# Editing an antibody Fv against invasion protein IalB

The surface covered by this antibody Fv was a patch of strands and loops in which charged side chains lay among nonpolar ones. It belonged to invasion protein IalB from Gammaproteobacteria, of which the sequence used may be a single domain. All structures and binding outcomes here were computed, and none was measured.

Target: MSQRFLRPALFLAPLLLAGQAFAQSAPNNAQEPQPSVTEKYGDWQVICRIARNADRSVQLCAITQQKDSAKGQRMLVTELRPNREGVDGILVLPFGVAVTKPISLQIDKRSLENRPFHTCIPQGCVVPVEFVGDVFKQLQRGGRLTVTTPVANGETASESLSLKGFSKAYDRAKELTKPL

Starting Fv: VH: DVQLQESGPSLVKPSQTLSLTCSVTGDEVYLGKWSWIRKFPGNRLEYMGYVFLEDIKNYNPSLKSRISITRDTSKNQYYLDLNSVTTEDTATYYCANMRRGYWGQGTLVTVSA VL: DIVLTQSPATLSVTPGNSVSLSCRASQSLGSNLHWYQQKSHESPRLLIKAGKILASGIPSRFSGSGSGTDFTLSINSVETEDFGMYFCQQSYGFRFTFGGGTKLEIK

Predicted structure:
């Protein structure tokens, strides 16, 4: 493994740390612990870390993707954790969005239920997502997940994530998420 | 199979804190969206709030100063604390994962002097 | 808050007949509207999600339609086990809300 993740600011969000308060959930930017696993599948990356709570340890895994603009600005990031019937996670959008309106989601041409914003943090504005059941199966079969976001001037912006490697990344993350 | 079971007191005095536990089997409480809902006399349902992932919480604004929803992943449980109760908080309380259709049986809590 | 208005408040029907229950929202929800059934002494049961998607294990005599502000739950050929309360619930806003319910009772 010759490449380290260089996205610590995004993963200061509360994911990958079970049982901790929101303000205390993210790893420290300057001192983020080494992942126990870092693997890539298509356009998706599997990241695992060991979480400790009292006298228990568990390896928790997520799959991630980041979409940048042509100028290198972070336009869309996702971190998704496998569950029994799909994934739970977040989308992180850049500032300048109209957070009082929900985002729109599509898998290829299929529209999904709109999702409201939760809050904005220094890394961007957070939208919780659950993709389970039939929607999850569409993610496994689809080519792109498109996010359409209302922006502050009344217009919209769209960004897409590739689903190439999504199913393999999911299977691997689920296999690796286990008590230690 | 996923099962949810509420536990806690059936009688609470006004001004005290109502504390309930939801025990979850068959699924992991650190994943998914775990909610509390209550049904008042007269069959009105009220959404109280949820926890999601590490610390994403969404509370009904009418309860925001009084409600806390927390969890303990080592016990696979999540909790409701409702402060400063009055007789108007008398209701049947349900824990639920609403998107997945999982509900507890409900527990009646009466607030009475 | 997003207000959900259900009508009628009570609907009396002879088993075998078909009925429609209405839920009207105070603002457009897109498809972020769900239907629940609650029989006496039971927990709420998810029937329809996202306006029209039948939940797992729900009989096909139930169907949902509508979008935006006007939603309908239809029960084709009501069975005796269908009597009870029906609630709509929205997931569009930050705060989820329920409608006031429709009681389906035997005529």
């Amino acid at each position: 493994m010759s490449q380290r993740f260089l996205r610590p600011a995004l993963f200061l969000a509360p994911l990958l740390l079970a049982g901790q308060a929101f303000a205390q959930s993210a790893p420290n930017n300057a001192q983020e612990p080494q992942p126990s696993v870092t693997e890539k599948y298509g356009d998706w990356q599997v990241i695992c870390r060991i979480a400790r709570n009292a006298d228990r340890s568990v390896q928790l895994c997520a799959i991630t993707q980041q979409k940048d603009s042509a100028k290198g600005q972070r336009m869309l990031v996702t971190e998704l954790r496998p569950n029994r019937e799909g994934v739970d996670g977040i989308l992180v959008l850049p500032f300048g969005v109209a957070v009082t309106k929900p985002i729109s989601l599509q898998i290829d041409k299929r529209s999904l239920e709109n999702r409201p914003f939760h809050t904005c943090i220094p890394q961007g504005c957070v939208v919780p997502v659950e993709f389970v059941g039939d929607v999850f199966k569409q993610l496994q079969r689809g080519g792109r997940l498109t996010v359409t976001t209302p922006v502050a001037n009344g217009e919209t912006a769209s960004e897409s994530l590739s689903l190439k490697g999504f199913s393999k990344a999911y299977d691997r993350a689920k296999e690796l998420t286990k008590p230690l | 199979d996923v099962q949810l079971q509420e536990s806690g007191p059936s009688l609470v005095k006004p001004s005290q804190t109502l504390s309930l536990t939801c025990s979850v089997t068959g699924d992991e409480v650190y994943l998914g969206k775990w909610s509390w809902i209550r049904k008042f006399p007269g069959n009105r349902l009220e959404y109280m709030g949820y926890v999601f992932l590490e610390d994403i919480k969404n509370y009904n604004p009418s309860l925001k100063s009084r409600i806390s929803i927390t969890r303990d992943t080592s016990k696979n449980q999540y909790y409701l604390d409702l402060n400063s109760v009055t007789t108007e908080d008398t209701a049947t309380y349900y824990c639920a994962n609403m998107r997945r259709g999982y509900w507890g049986q409900g527990t009646l809590v009466t607030v009475s002097a | 808050d997003i207000v959900l208005t259900q009508s009628p408040a009570t609907l009396s029907v002879t088993p075998g007949n078909s009925v429609s229950l209405s839920c009207r929202a105070s603002q457009s929800l897109g498809s972020n509207l769900h239907w629940y059934q609650q029989k006496s002494h039971e927990s709420p049961r998810l029937l329809i999600k996202a306006g029209k998607i039948l939940a797992s294990g729900i009989p096909s005599r139930f169907s949902g339609s509508g979008s935006g502000t006007d939603f309908t739950l239809s029960i084709n050929s009501v069975e005796t086990e269908d009597f009870g309360m029906y609630f709509c619930q929205q997931s569009y806003g930050f705060r989820f809300t329920f409608g006031g319910g429709t009681k389906l009772e035997i005529k």

Residues are numbered sequentially along each chain, not by an antibody convention. At the start, the heavy chain covered target R81 to G89 and target P128 to E130, while the light chain met the loop around target E113. Each round was built on the best design so far, called the parent.

## 1. Heavy D55A

Heavy D55A removed a CDR-H2 carboxylate that only grazed target Q20. Modelling placed the variant far below the parent, and it was discarded. No reliable binding pose emerged. So faint a contact did not explain the loss, though the aspartate may have helped shape its loop.

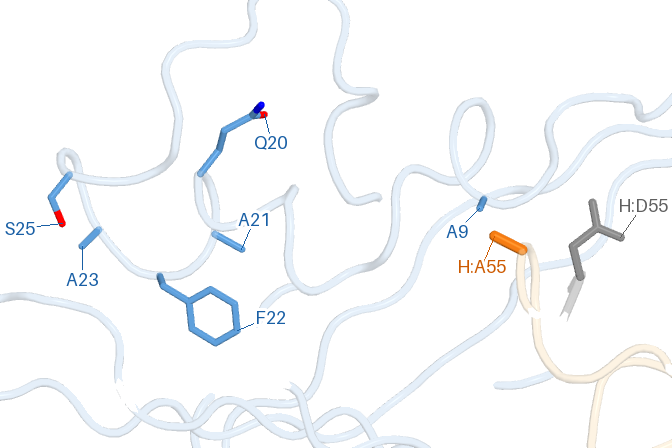
Heavy D55A near target Q20, A21 and F22, with the old side chain gray, the new one orange and target residues blue. Dashes in these pictures mark polar contacts in a single prediction; a bond that most other predictions lack is treated as absent in the text.

## 2. Heavy F52L

Heavy F52L replaced a CDR-H2 ring that lay against target D88, G89, P128 and E130. This form was predicted to perform far worse than the parent and was dropped. The leucine merely brushed target I90, the pose shifted, and the backbones of heavy G26, G32 and K33 lost their hydrogen bonds to the target. The broad ring probably bridged two target segments that leucine could not span.

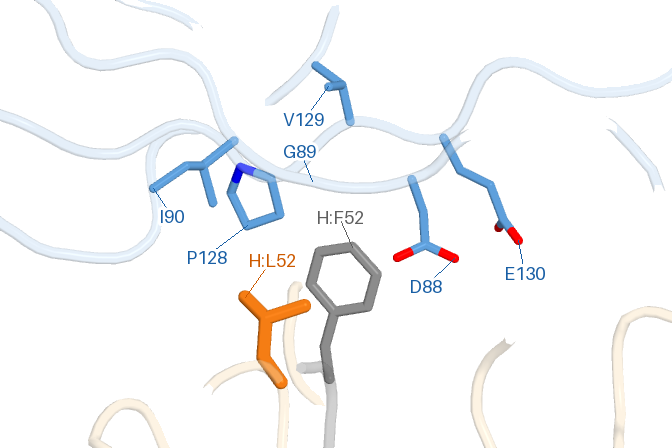
Heavy F52L with target D88, G89, I90, P128 and E130.

## 3. Heavy L31K + G32L

In CDR-H1, heavy L31 rested on target R81, N83 and D88, and the backbone of heavy G32 hydrogen-bonded to target D88. The computed affinity of L31K + G32L was far lower than the parent's, and neither edit was kept. The variant had no dependable pose. A positive charge beside target R81, or bulk in place of glycine, could have been responsible.

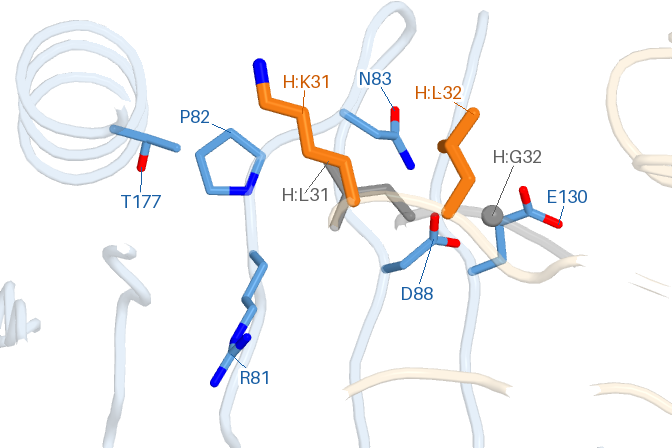
Heavy L31K + G32L with target R81, N83 and D88.

## 4. Heavy Y102I + light Y92N

These edits removed two tyrosines: heavy Y102, which skimmed target E85, and light Y92, which leaned on target P102. With both in place, the Fv was predicted to bind far more loosely, so the parent stayed. Neither new residue held a steady contact, and in the shifted pose heavy R100 left target V132. Losing the ring against proline was one plausible cause, but the edits were not tested apart.

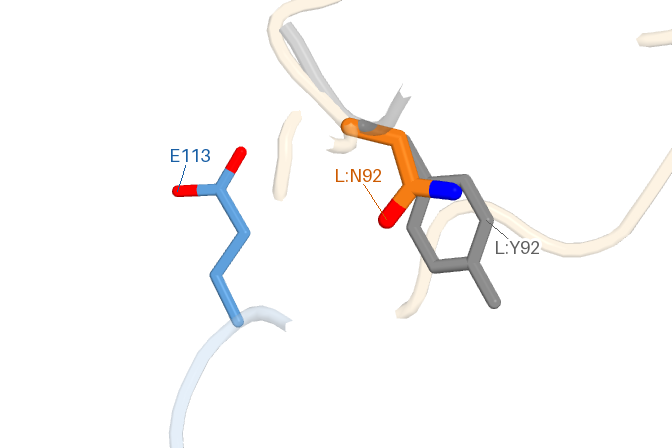
Light Y92N and target E113, with the old binder overlaid on the new pose.

## 5. Heavy G26A + light S31T

Heavy G26 hydrogen-bonded to target R84 through its backbone, whereas light S31 had no lasting contact. The affinity predicted for heavy G26A + light S31T exceeded the parent's, and the pair was carried forward. The alanine kept the hydrogen bond, the threonine made no steady contact, and heavy R100 lost its salt bridge to target E85. These contacts did not account for the gain; either edit might have steadied its CDR1 loop.

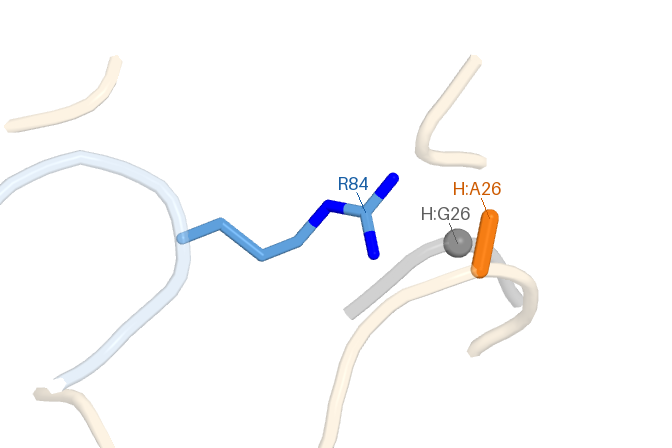
Heavy G26A beside target R84.

## 6. Heavy K33M + light N32Y

Heavy K33 held target E130 by a salt bridge, packing and a backbone hydrogen bond. Light N32 lay against target E113 and hydrogen-bonded to the backbone of target N114. Heavy K33M + light N32Y was predicted to be about on par with the parent and was not adopted. In a different pose, the methionine met target P128, while the tyrosine covered target E113 and R115 and hydrogen-bonded to the latter. The new contacts may have offset the lost charge pair.

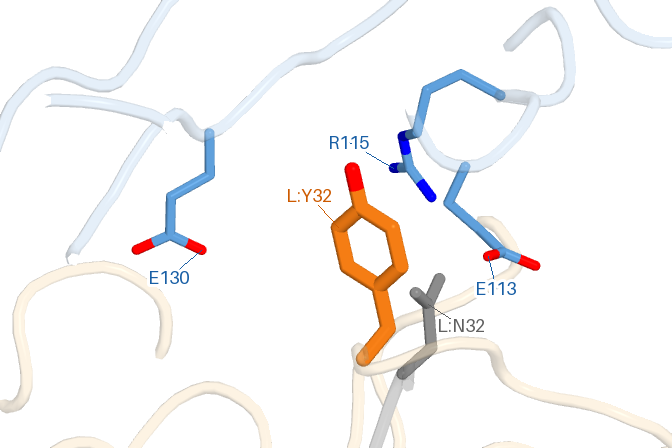
Light N32Y with target E113, R115 and E130, the old binder overlaid on the new pose.

## 7. Heavy I56L

Heavy I56L moved the branch point of a CDR-H2 side chain that sat against target H118 and P128. Modelling ranked it below the parent, which was retained. The leucine kept target H118 but lost target P128, and target E130 lost both its salt bridge to heavy K33 and its contact with heavy F52. Isoleucine's shape seemed to seat this region better.

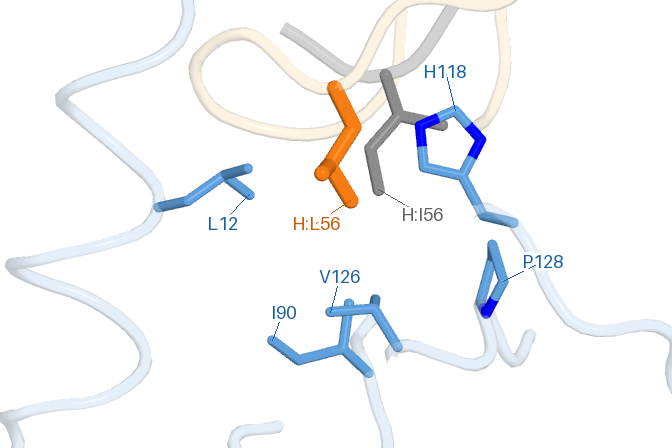
Heavy I56L with target H118, V126 and P128.

## 8. Heavy Y30W + light S91Y

Both edits enlarged contact residues: heavy Y30 rested on target L60, and light S91 hydrogen-bonded to target E113. The resulting form performed far worse than the parent in the prediction and was set aside. No credible pose was found. Either larger ring may have crowded the interface, and the serine's hydrogen bond may have been missed.

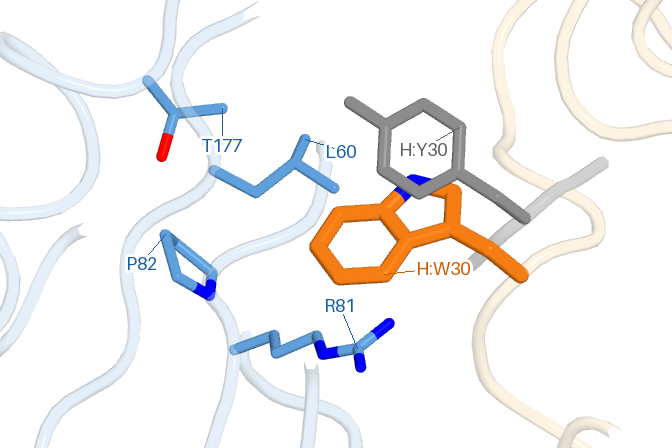
Heavy Y30W with target L60, R81 and T177, the variant overlaid on the parent's pose.

## 9. Heavy E28Y

Heavy E28Y put an aromatic ring in place of a CDR-H1 glutamate that made only glancing contact with target P179. Its predicted affinity was far lower than the parent's, and it was rejected. The model could not place the variant with confidence. The old contact offered little explanation, although lost charge or added bulk may have mattered.

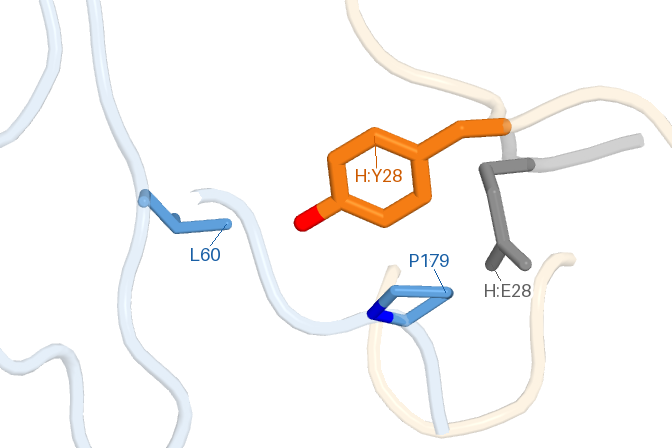
Heavy E28Y with target L60 and P179, the variant overlaid on the parent's pose.

## 10. Heavy L31S + R99G

Heavy L31 lay on target R81 and N83. In CDR-H3, heavy R99 formed a salt bridge with target E113 and touched target E130, though it sat near the like charge of target R115. With L31S + R99G, the Fv was expected to bind more loosely, and the parent stayed.

The serine still met target R81 and hydrogen-bonded to the backbone of target P82, but the glycine only grazed target E130 and V132. The pose shifted, and heavy K33 lost its salt bridge. The new polar contacts apparently did not repay the lost packing and charge pairs, though neither edit could be singled out.

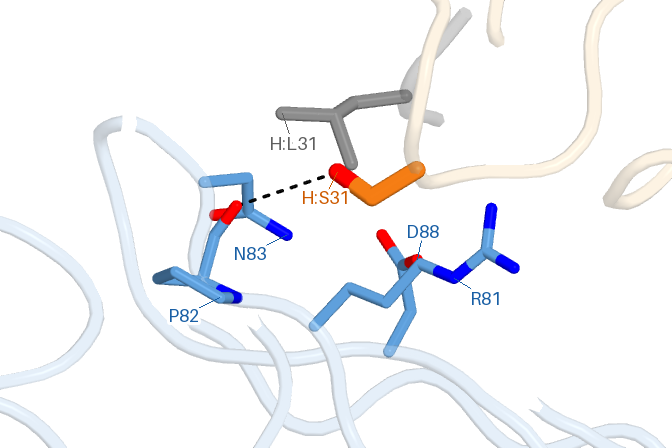
Heavy L31S with target R81, P82, N83 and D88.

## 11. Heavy D27E

Heavy D27E lengthened an acidic CDR-H1 side chain that rested against target R84. The computed affinity roughly equalled the parent's, and the edit was not kept. The glutamate added a hydrogen bond to the backbone of target R84, and heavy R100 regained its salt bridge to target E85, but light N32 drew away from target E113. Gains and losses may have cancelled.

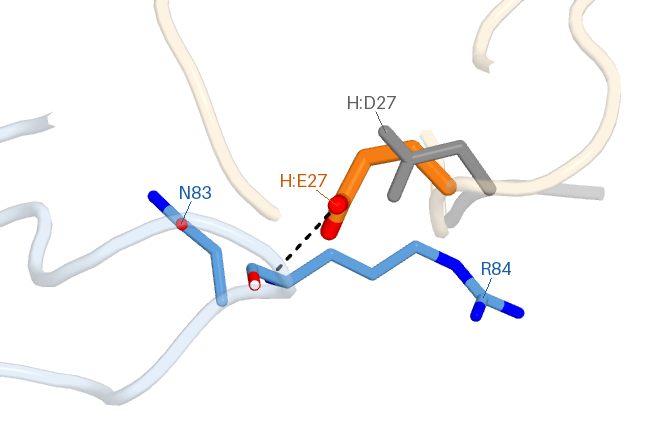
Heavy D27E with target N83 and R84.

## 12. Heavy F52S + E54A

These CDR-H2 edits removed the heavy F52 ring from target D88, G89, P128 and E130, and the heavy E54 carboxylate that paired with target R81. The variant was predicted to be a far poorer binder than the parent and was dropped. It lacked a trustworthy pose. Given round 2, losing the ring may have sufficed, leaving the glutamate's share uncertain.

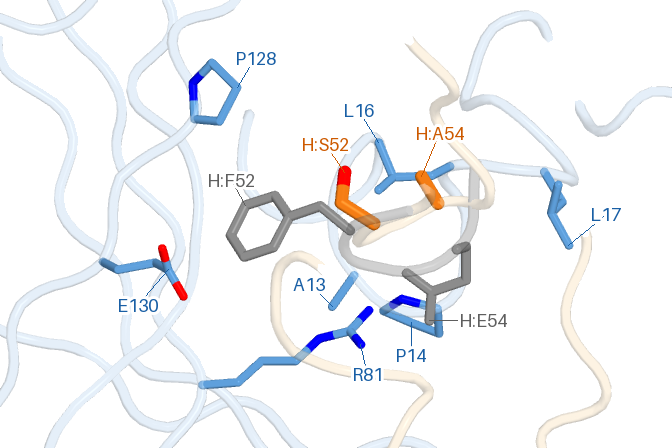
Heavy F52S + E54A with target R81, P128 and E130, the variant overlaid on the parent's pose.

## 13. Light G93S

Light G93S added a small side chain in CDR-L3, where the glycine just reached target P116. Modelling placed it about level with the parent, which was retained. The serine's contact was equally faint, and packing against target E113 passed from light N32 to light H34 and A50. This peripheral position seemed to tolerate serine without benefit.

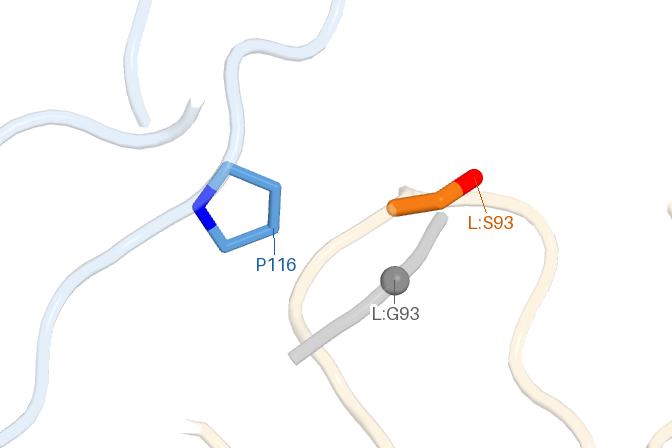
Light G93S beside target P116.

## 14. Heavy K33R

Heavy K33R kept the positive charge at a position that held target E130 by a salt bridge, packing and a backbone hydrogen bond. This form was predicted to perform better and became the parent. The arginine preserved the salt bridge and packing, though not the hydrogen bond. Its longer reach and broad guanidinium group may have suited the carboxylate better.

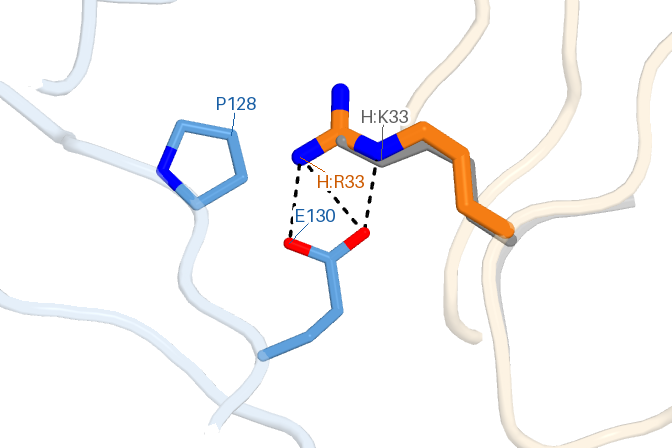
Heavy K33R with target P128 and E130.

## 15. Heavy L53V + E54G

In CDR-H2, heavy L53 lay against target G89, and heavy E54 formed a salt bridge with target R81. The predicted affinity of L53V + E54G was far lower than the parent's, and the pair was discarded. No convincing pose was obtained. The glycine removed a charge partner and may have loosened the loop, but this round alone could not separate the edits.

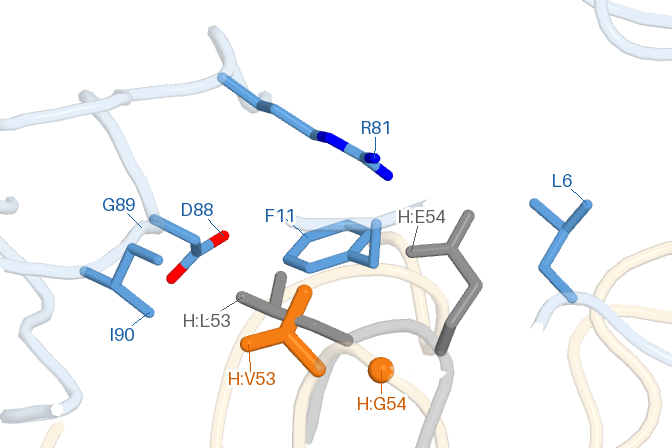
Heavy L53V + E54G with target R81, D88 and G89, the variant overlaid on the parent's pose.

## 16. Heavy L53V + light R95P

Heavy L53 rested on target G89, while light R95, in CDR-L3, had no persistent target contact. With heavy L53V + light R95P, the Fv was predicted to bind more tightly, and both edits were kept.

The valine touched target D88 as well as G89, and the proline made no steady contact. Heavy F52 gained target V129 and heavy R100 hydrogen-bonded to the backbone of target R84, while heavy D27 and Y102 each lost a contact. A snugger valine or a stiffer CDR-L3 could each explain the gain. Since valine was tolerated here, E54G was the likelier cause of the loss in round 15.

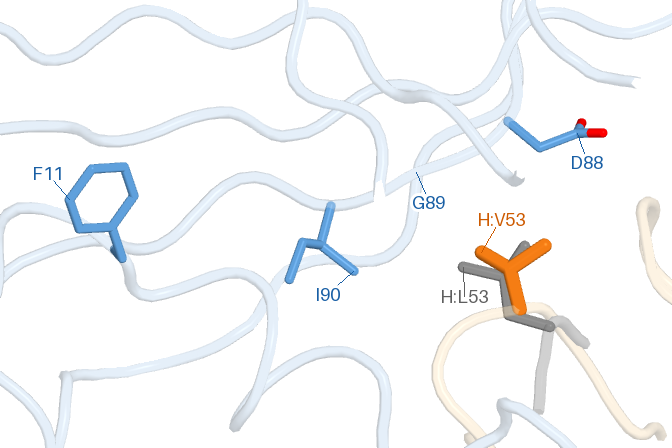
Heavy L53V with target D88, G89 and I90.

## The final design and what the target favored

The best design carried heavy G26A + K33R + L53V and light S31T + R95P. It was predicted to bind far better than the starting Fv, with a confidently modelled interface.

Final Fv: VH: DVQLQESGPSLVKPSQTLSLTCSVTADEVYLGRWSWIRKFPGNRLEYMGYVFVEDIKNYNPSLKSRISITRDTSKNQYYLDLNSVTTEDTATYYCANMRRGYWGQGTLVTVSA VL: DIVLTQSPATLSVTPGNSVSLSCRASQSLGTNLHWYQQKSHESPRLLIKAGKILASGIPSRFSGSGSGTDFTLSINSVETEDFGMYFCQQSYGFPFTFGGGTKLEIK

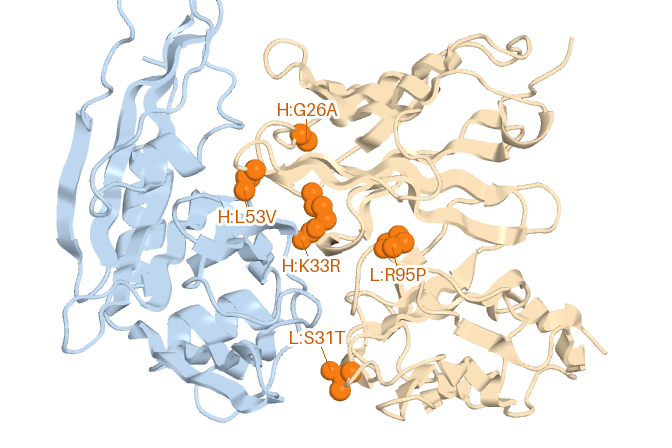
The whole final complex, with the target pale blue, the binder pale orange and side chains that differ from the start as orange spheres.

The predictions favored a nonpolar CDR-H2 core: an aromatic ring at heavy 52 spanning target D88 and P128 to E130, and isoleucine at heavy 56 against target H118 and P128. Valine fitted at heavy 53. Around this core they favored complementary charges, with arginine at heavy 33 for target E130 and, on evidence from paired edits only, glutamate at heavy 54 for target R81 and arginine at heavy 99 for target E113.

Heavy Y30, L31 and G32 and light S91 and Y92 also carried the interface, and every paired edit that altered them lowered predicted binding. The predictions argued against shrinking heavy F52, adding bulk at close contacts, and replacing heavy D55 with alanine or heavy E28 with tyrosine, however little those two acidic residues touched. They mostly favored small, conservative changes that preserved the central contacts.